Designing a minibinder against a Sphingomonas YCII-related protein

The target is a YCII-related domain-containing protein from Sphingomonas sp., with this sequence: MCSDTDDMRSVGARASSRWAWGRALRIRLCRMACIAGLVFSAPALAQDDAPPGMKRYFMVFLIGAPGRGPMPDALFEQHMAYIRRMVGEHVYKLAGPLTDRDRIAGIIILSAPSIEAARGIVAADPSVRAGVFSVEVHPALLPSLEGLTL

The starting design is a 63-residue minibinder: DDDDDGLFLQVDIDKDPKDGKKPSFTVQVYKYDADGDATPVDLSKDARKKIKAIIKAILAALS

In silico complex, binder last:
């Protein structure tokens, strides 16, 4: 006789996780043909020359291959747990899916001291380690997301 | 419960709008609590415009 389900009432808010990336849709494909050179960030010498109200971040795209289909649910939950951790640690400033089912499945804006650090952070995502997403990492100059008043 | 800098979002893109309208997108913003529950954030107008402008710029650069 063991029923302690009532001791778990402090954890009663799991019902809203269904809006998460579990609604990822399947749309095939597009092709690439990106002009990657057009998104050209300033050289490393410009570490302190960001204009007022701007900050340097890393813009990350999670890329889904059209032929792979949707992510398995268990892996998706691990992926979401990783995203939540990075947001809670203030490493990911914005994170979320795109729903048009094109090559870019998600966008992340993150803070890191170098592109190598940014790549290492994103590579640790279970969805990336499993090969479900590949990753593009771009240094980017964006409006500051620090202290954003909601 | 501090309003941290990190936010979750979902971007809904309409790439082939009907009636000759321009491609568009909408953004829904969420905040996860420690239990994994996601709650929509009722953003101020200025915060919503800033976030939407950032997403628009990123999407335009990818075209």
């Amino acid at each position: 006789m063991c029923s302690d389900t009532d001791d778990m009432r402090s954890v009663g808010a799991r019902a809203s996780s269904r809006w998460a990336w579990g609604r990822a849709l399947r749309i095939r494909l597009c092709r690439m043909a990106c002009i990657a050179g057009l998104v050209f960030s300033a050289p490393a010498l410009a570490q302190d020359d960001a204009p007022p109200g701007m900050k340097r971040y890393f813009m990350v795209f999670l890329i889904g291959a059209p032929g792979r289909g949707p992510m398995p649910d268990a892996l998706f939950e691990q992926h979401m747990a990783y995203i939540r951790r990075m947001v809670g640690e203030h490493v990911y400033k914005l994170a979320g899916p795109l729903t048009d089912r094109d090559r870019i499945a998600g966008i992340i804006i993150l803070s890191a001291p170098s592109i190598e650090a940014a790549r290492g952070i994103v590579a640790a995502d279970p969805s990336v380690r499993a090969g479900v997403f590949s990753v593009e990492v771009h240094p980017a100059l964006l409006p500051s997301l620090e202290g954003l008043t909601l | 419960d501090d309003d941290d800098d990190g936010l979750f979002l979902q971007v809904d893109i309409d790439k082939d709008p009907k009636d000759g309208k321009k491609p568009s997108f909408t953004v829904q913003v969420y905040k996860y609590d420690a239990d994994g529950d996601a709650t929509p954030v009722d953003l101020s107008k200025d915060a919503r415009k800033k976030i939407k402008a950032i997403i628009k710029a990123i999407l335009a650069a990818l075209s």

The site is built around an exposed strand of the target, K93 to P97, with which the binder's first strand pairs through backbone hydrogen bonds. On one side, a target helix presents M80, I83, R84 and V87. On the other, the binder's helix lies across a largely hydrophobic surface that includes target M59, F61, I107, I109 and the C-terminal tail.

All structures and binding effects described here are computed, and none is measured. Each round makes one or two replacements in the baseline, the best binder so far.

Round 1. Y32->F yields a binder predicted to grip the target far more firmly than the starting design. On the binder's second strand, tyrosine lies against target M80 and R84, whereas phenylalanine meets R84 and V87. The pose shifts: binder G6 gains a backbone hydrogen bond to target V87, and binder F8 leaves target R84 and V87 for M80 and A95. Dropping the hydroxyl probably lets both rings settle better against this mostly nonpolar patch. The variant becomes the baseline.

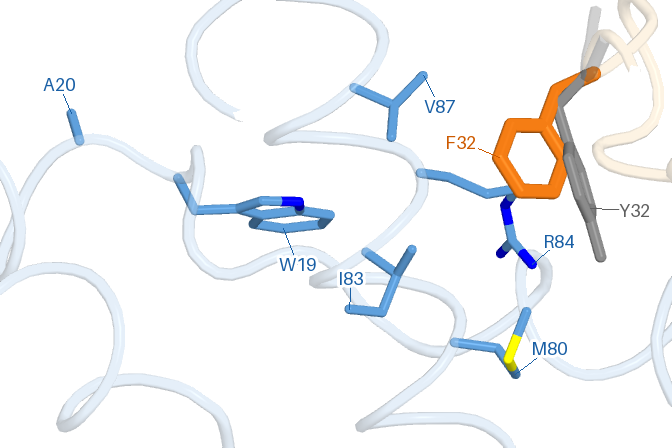
Y32->F near target M80, I83, R84 and V87, with the old side chain gray, the new one orange and target residues blue. Each close-up shows one of several predicted models, with close polar atoms joined by dashes; only those that persist from model to model count as bonds in the text.

Round 2. Against the baseline, F32->S + S44->M is predicted to lose heavily on binding. Serine only grazes target R84, where the ring covered R84 and V87. In the loop before the binder's helix, M44 trades a backbone hydrogen bond with target L150 for packing against it, and binder G6 and L7 lose their bonds to target V87 and K93. Either replacement could be responsible.

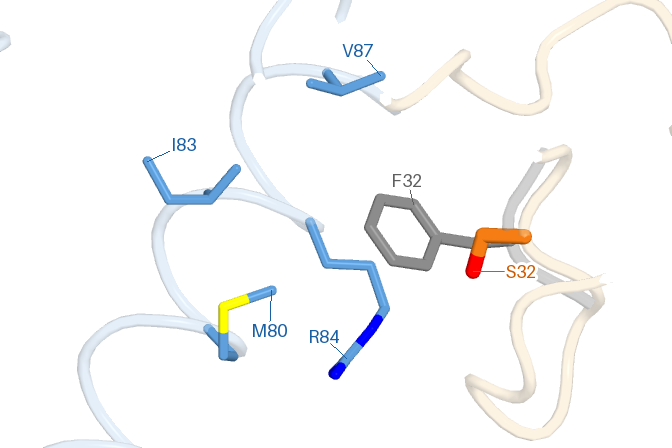
F32->S beside target M80, I83, R84 and V87.

Round 3. For the F32->A variant, computed affinity falls far below the baseline. Alanine keeps no lasting contact with the target, and the bond from binder G6 to target V87 disappears again. This round isolates position 32, and suggests that its ring both covers the target helix and steadies the neighbouring backbone.

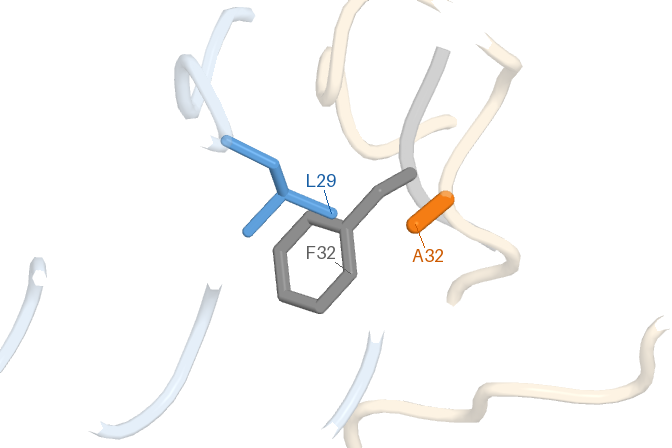
F32->A with target L29, the old binder superposed on the new pose.

Round 4. L9->F gives a binder expected to hold the target less firmly than the baseline. This first-strand residue keeps its backbone bond to target A95 and its packing against L94 and A95, while the ring also reaches G96 and I107. The contacts alone do not explain the loss, though a rigid ring may fit awkwardly beside the paired strands.

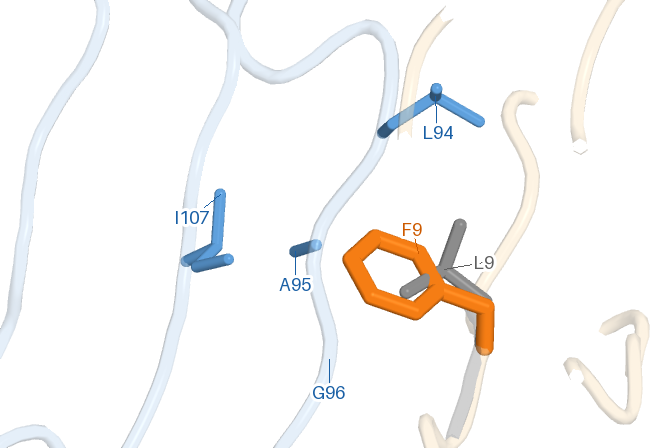
L9->F among target L94, A95, G96 and I107.

Round 5. G6->N + L7->Y likely loses to the baseline by a wide margin in predicted binding. In the baseline, binder G6 bonds to the backbone of target V87, while L7 opens the first strand, pairing with target K93 and A95 and touching L94 and L150. The variant cannot be placed reliably, so its contacts are unknown and neither replacement can be singled out.

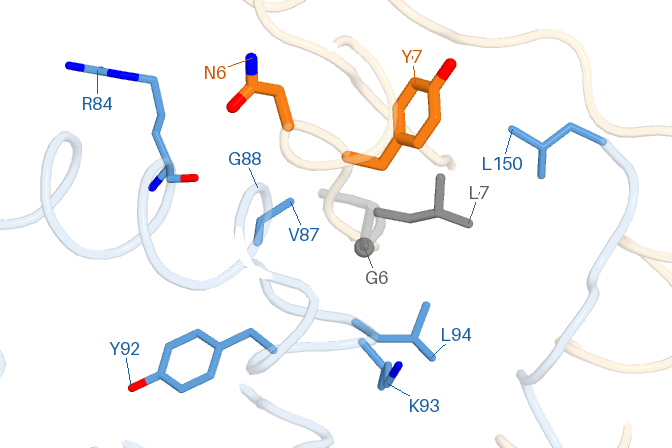
G6->N + L7->Y laid onto the earlier pose, near target V87, K93, L94 and L150.

Round 6. With F8->H + L9->F, modelled affinity drops sharply from the baseline. Binder F8 spans target M80, I83, A95, G96 and P97, but the more polar histidine meets only V87. The pose moves, binder F9 loses the backbone bond to target A95 and lies against L94, L148 and L150. Since L9->F alone costs less, the histidine probably adds to the damage.

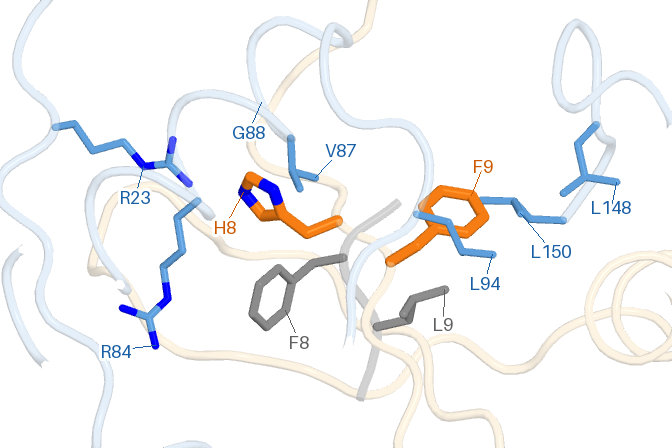
F8->H + L9->F near target V87, L94, L148 and L150, the old binder overlaid on the new pose.

Round 7. F8->I produces a binder with a weaker predicted grip than the baseline. The pose shifts, and of the ring's target partners isoleucine retains only A95. Hydrophobicity alone seems insufficient here, as a shorter, branched side chain does not bridge the target's helix and strand.

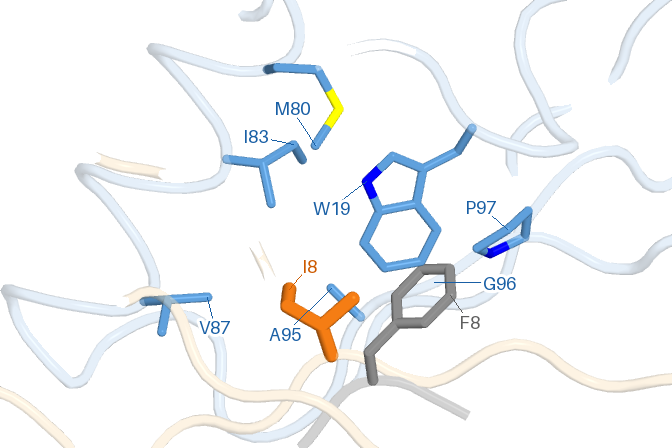
F8->I with target M80, I83, V87, A95, G96 and P97.

Round 8. D35->N is expected to tie with the baseline on binding. Neither side chain makes sustained contact with the target from this binder loop, which is consistent with the charge mattering little. The baseline keeps D35.

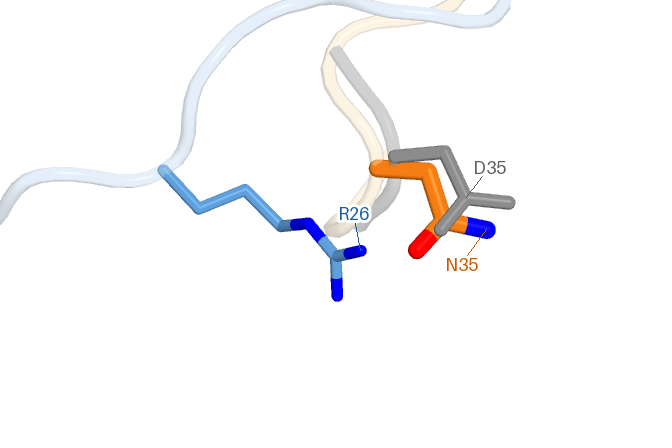
D35->N with target R26, the old binder superposed on the new pose.

Round 9. For G6->M + I55->M, predicted affinity falls steeply relative to the baseline. Beforehand, binder G6 bonds to target V87, and I55 on the binder's helix just brushes target L94 and I107. No trustworthy pose emerges afterwards. Round 5 also removes this glycine, hinting that the loop needs its small size or flexibility, but both rounds carry a second replacement.

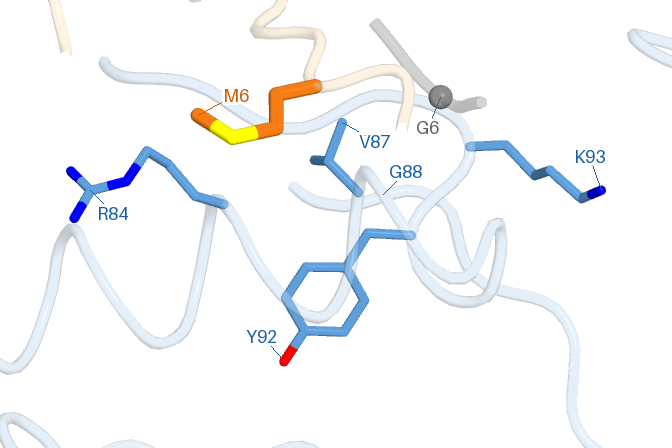
G6->M laid onto the earlier pose, near target R84, V87, G88, Y92 and K93.

Round 10. F8->L yields a binder modelled to grip far less firmly than the baseline. Leucine gives up the ring's contacts across the target helix and strand, touching target W21 instead, and binder G6 loses its bond to target V87. Together with round 7, this argues that the pocket prefers a broad, flat ring to an aliphatic chain.

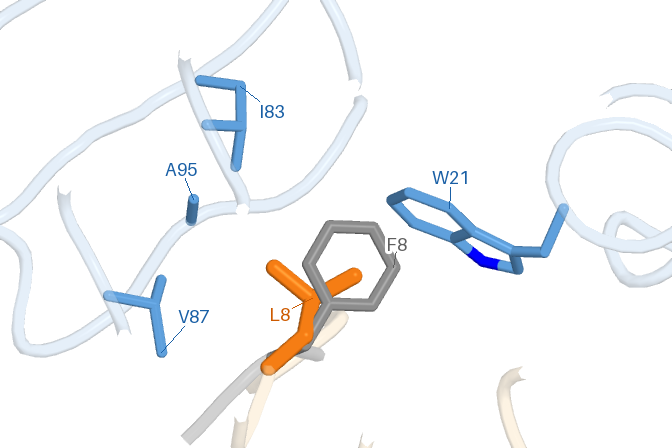
F8->L near target W21, I83, V87 and A95, the old binder overlaid on the new pose.

Round 11. Against the baseline, L62->P comes out about even on predicted binding. Leucine, at the end of the binder's helix, rests on target F61 and I104, while proline has no stable partner. In the shifted pose, binder D4 gains a hydrogen bond to target H90 and binder K50 reaches target L148. These gains may compensate, or the helix tip may simply contribute little. L62 stays.

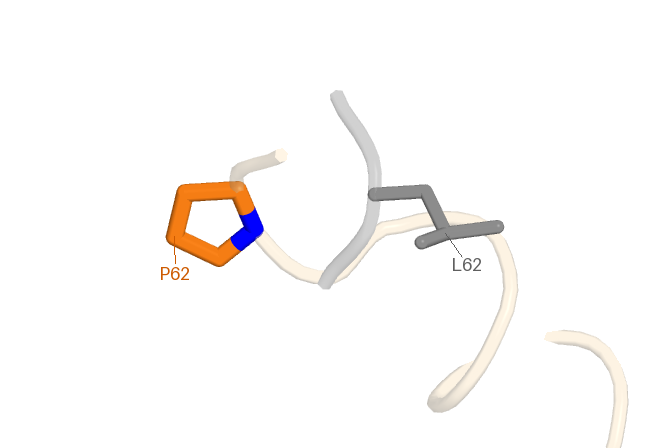
L62->P, the old binder superposed on the new pose, with no target residue near enough to draw.

Round 12. For the I58->A variant, computed affinity rises above the baseline. From the binder's helix, isoleucine contacts target M59, F61, I107 and I109, and alanine keeps only F61 and I107. However, binder I51 now reaches target L94, and binder I54 reaches target I109 and L142. Removing a rigid, beta-branched side chain plausibly lets the rest of the helix seat better. A58 joins F32 in the baseline.

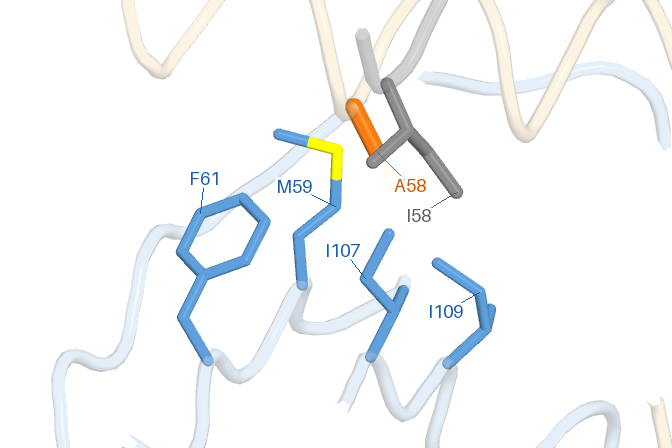
I58->A facing target M59, F61, I107 and I109.

Round 13. G6->A + F32->W makes a binder expected to hold on much less firmly than the baseline. Tryptophan adds target M80 and I83 to the phenylalanine's contacts, and alanine touches target V87 in place of the glycine's hydrogen bond. Meanwhile binder L7 loses its backbone bonds to target K93 and A95. Extra bulk at either position may pry open the strand pairing.

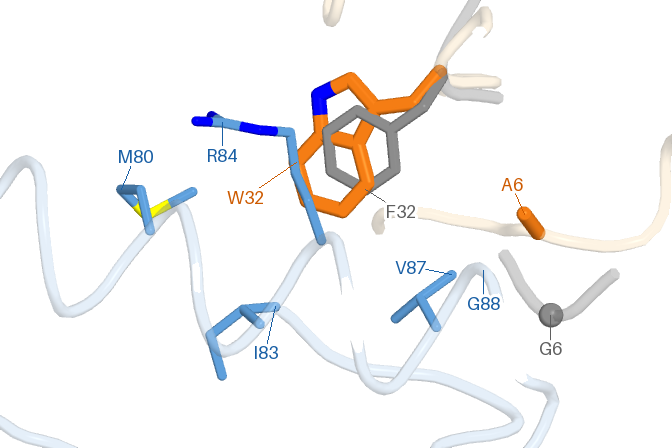
G6->A + F32->W near target M80, I83, R84, V87 and G88, the old binder overlaid on the new pose.

Round 14. F32->Y + L43->V is predicted to lose badly to the baseline. Valine, in the loop before the binder's helix, touches target L150 just as leucine does. Tyrosine keeps target R84 but loses V87, and binder F8 slips from target M80, A95 and G96 back to R84 and V87. This largely reverses the rearrangement of round 1, pointing to the hydroxyl.

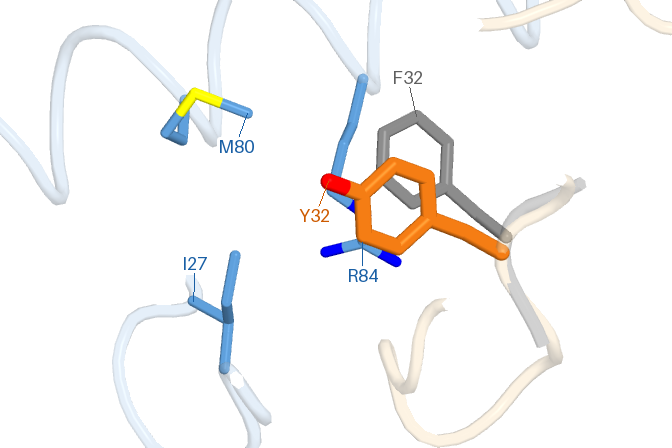
F32->Y near target I27, M80 and R84, the old binder superposed on the new pose.

Round 15. With L43->V alone, modelled affinity stays level with the baseline. Contact with target L150 persists, and losses elsewhere, including the salt bridge from binder K15 to target D100, carry no evident cost. The tyrosine is therefore the likely cause of the previous round's drop. The baseline retains L43.

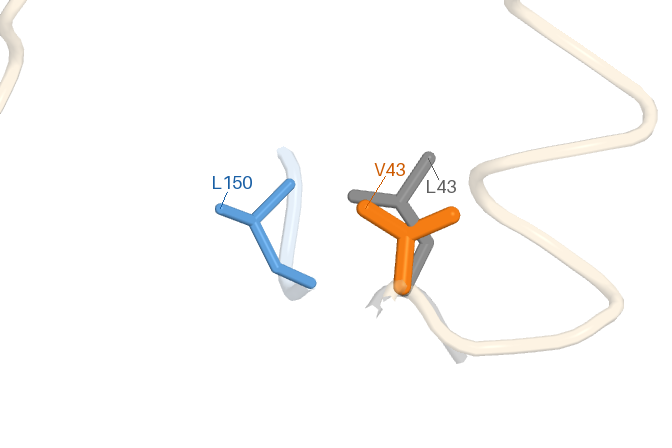
L43->V beside target L150, the old binder overlaid on the new pose.

Round 16. L9->V + A58->Q yields a binder predicted to grip more firmly than the baseline. Valine sheds leucine's packing against target L94, A95 and G96 but preserves the backbone bond to A95. Glutamine reaches target M59 and L142 in place of F61 and I107. As the pose shifts, binder D3 gains a hydrogen bond to target T149 and binder L43 meets target L148, while some packing on target L150 is lost. Valine's preference for strands and glutamine's flexible reach could each help, but their effects are not separated. Both are kept.

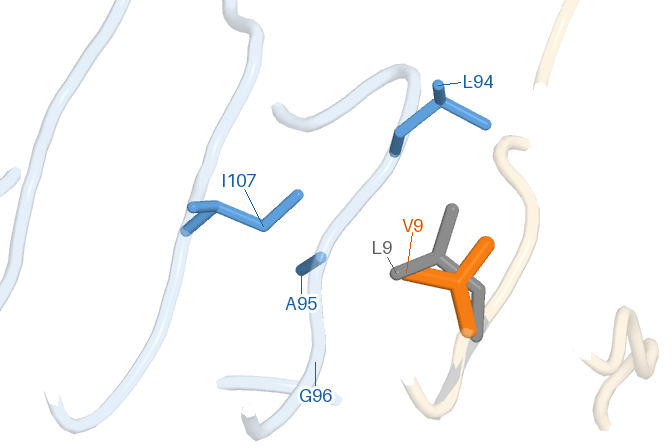
L9->V near target L94, A95, G96 and I107, the old binder superposed on the new pose.

The best design overall carries L9->V + Y32->F + I58->Q. It has a confidently modelled interface and is predicted to bind far better than the start: DDDDDGLFVQVDIDKDPKDGKKPSFTVQVYKFDADGDATPVDLSKDARKKIKAIIKAQLAALS

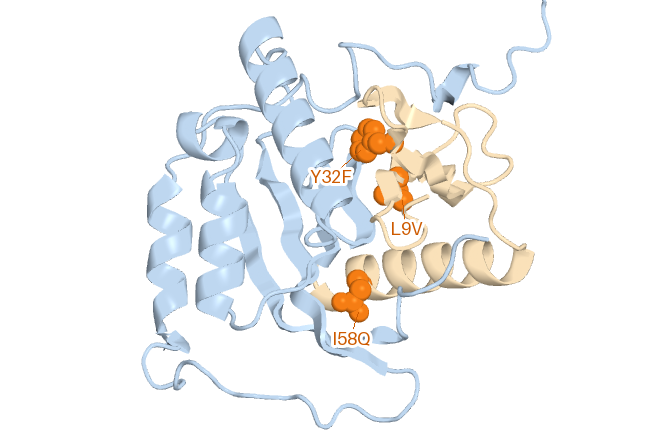
The final complex, with the target pale blue, the binder pale orange and side chains that differ from the start as orange spheres.

For this target, the predictions favor an intact strand pairing, with binder residues 7, 9 and 11 bonded to the backbone of target K93, A95, P97 and T99. Beside it they favor phenylalanine at binder positions 8 and 32, the first bridging the target's helix and strand, the second covering target R84 and V87. Aliphatic residues at 8, and a small side chain or a ring hydroxyl at 32, are best avoided. Binder G6 is worth keeping, although it is only ever replaced alongside another residue.

On the other side, the predictions favor hydrophobic binder residues at 51 and 54, against target L94 and the tail. Alanine does better than isoleucine at binder 58, and glutamine there does better still when paired with valine at 9, where an aromatic ring is disfavored. Binder positions 35, 43 and 62 tolerate the replacements tried. Throughout, predicted binding seems to depend more on how the strand and helix seat together than on how much of the target any one side chain touches.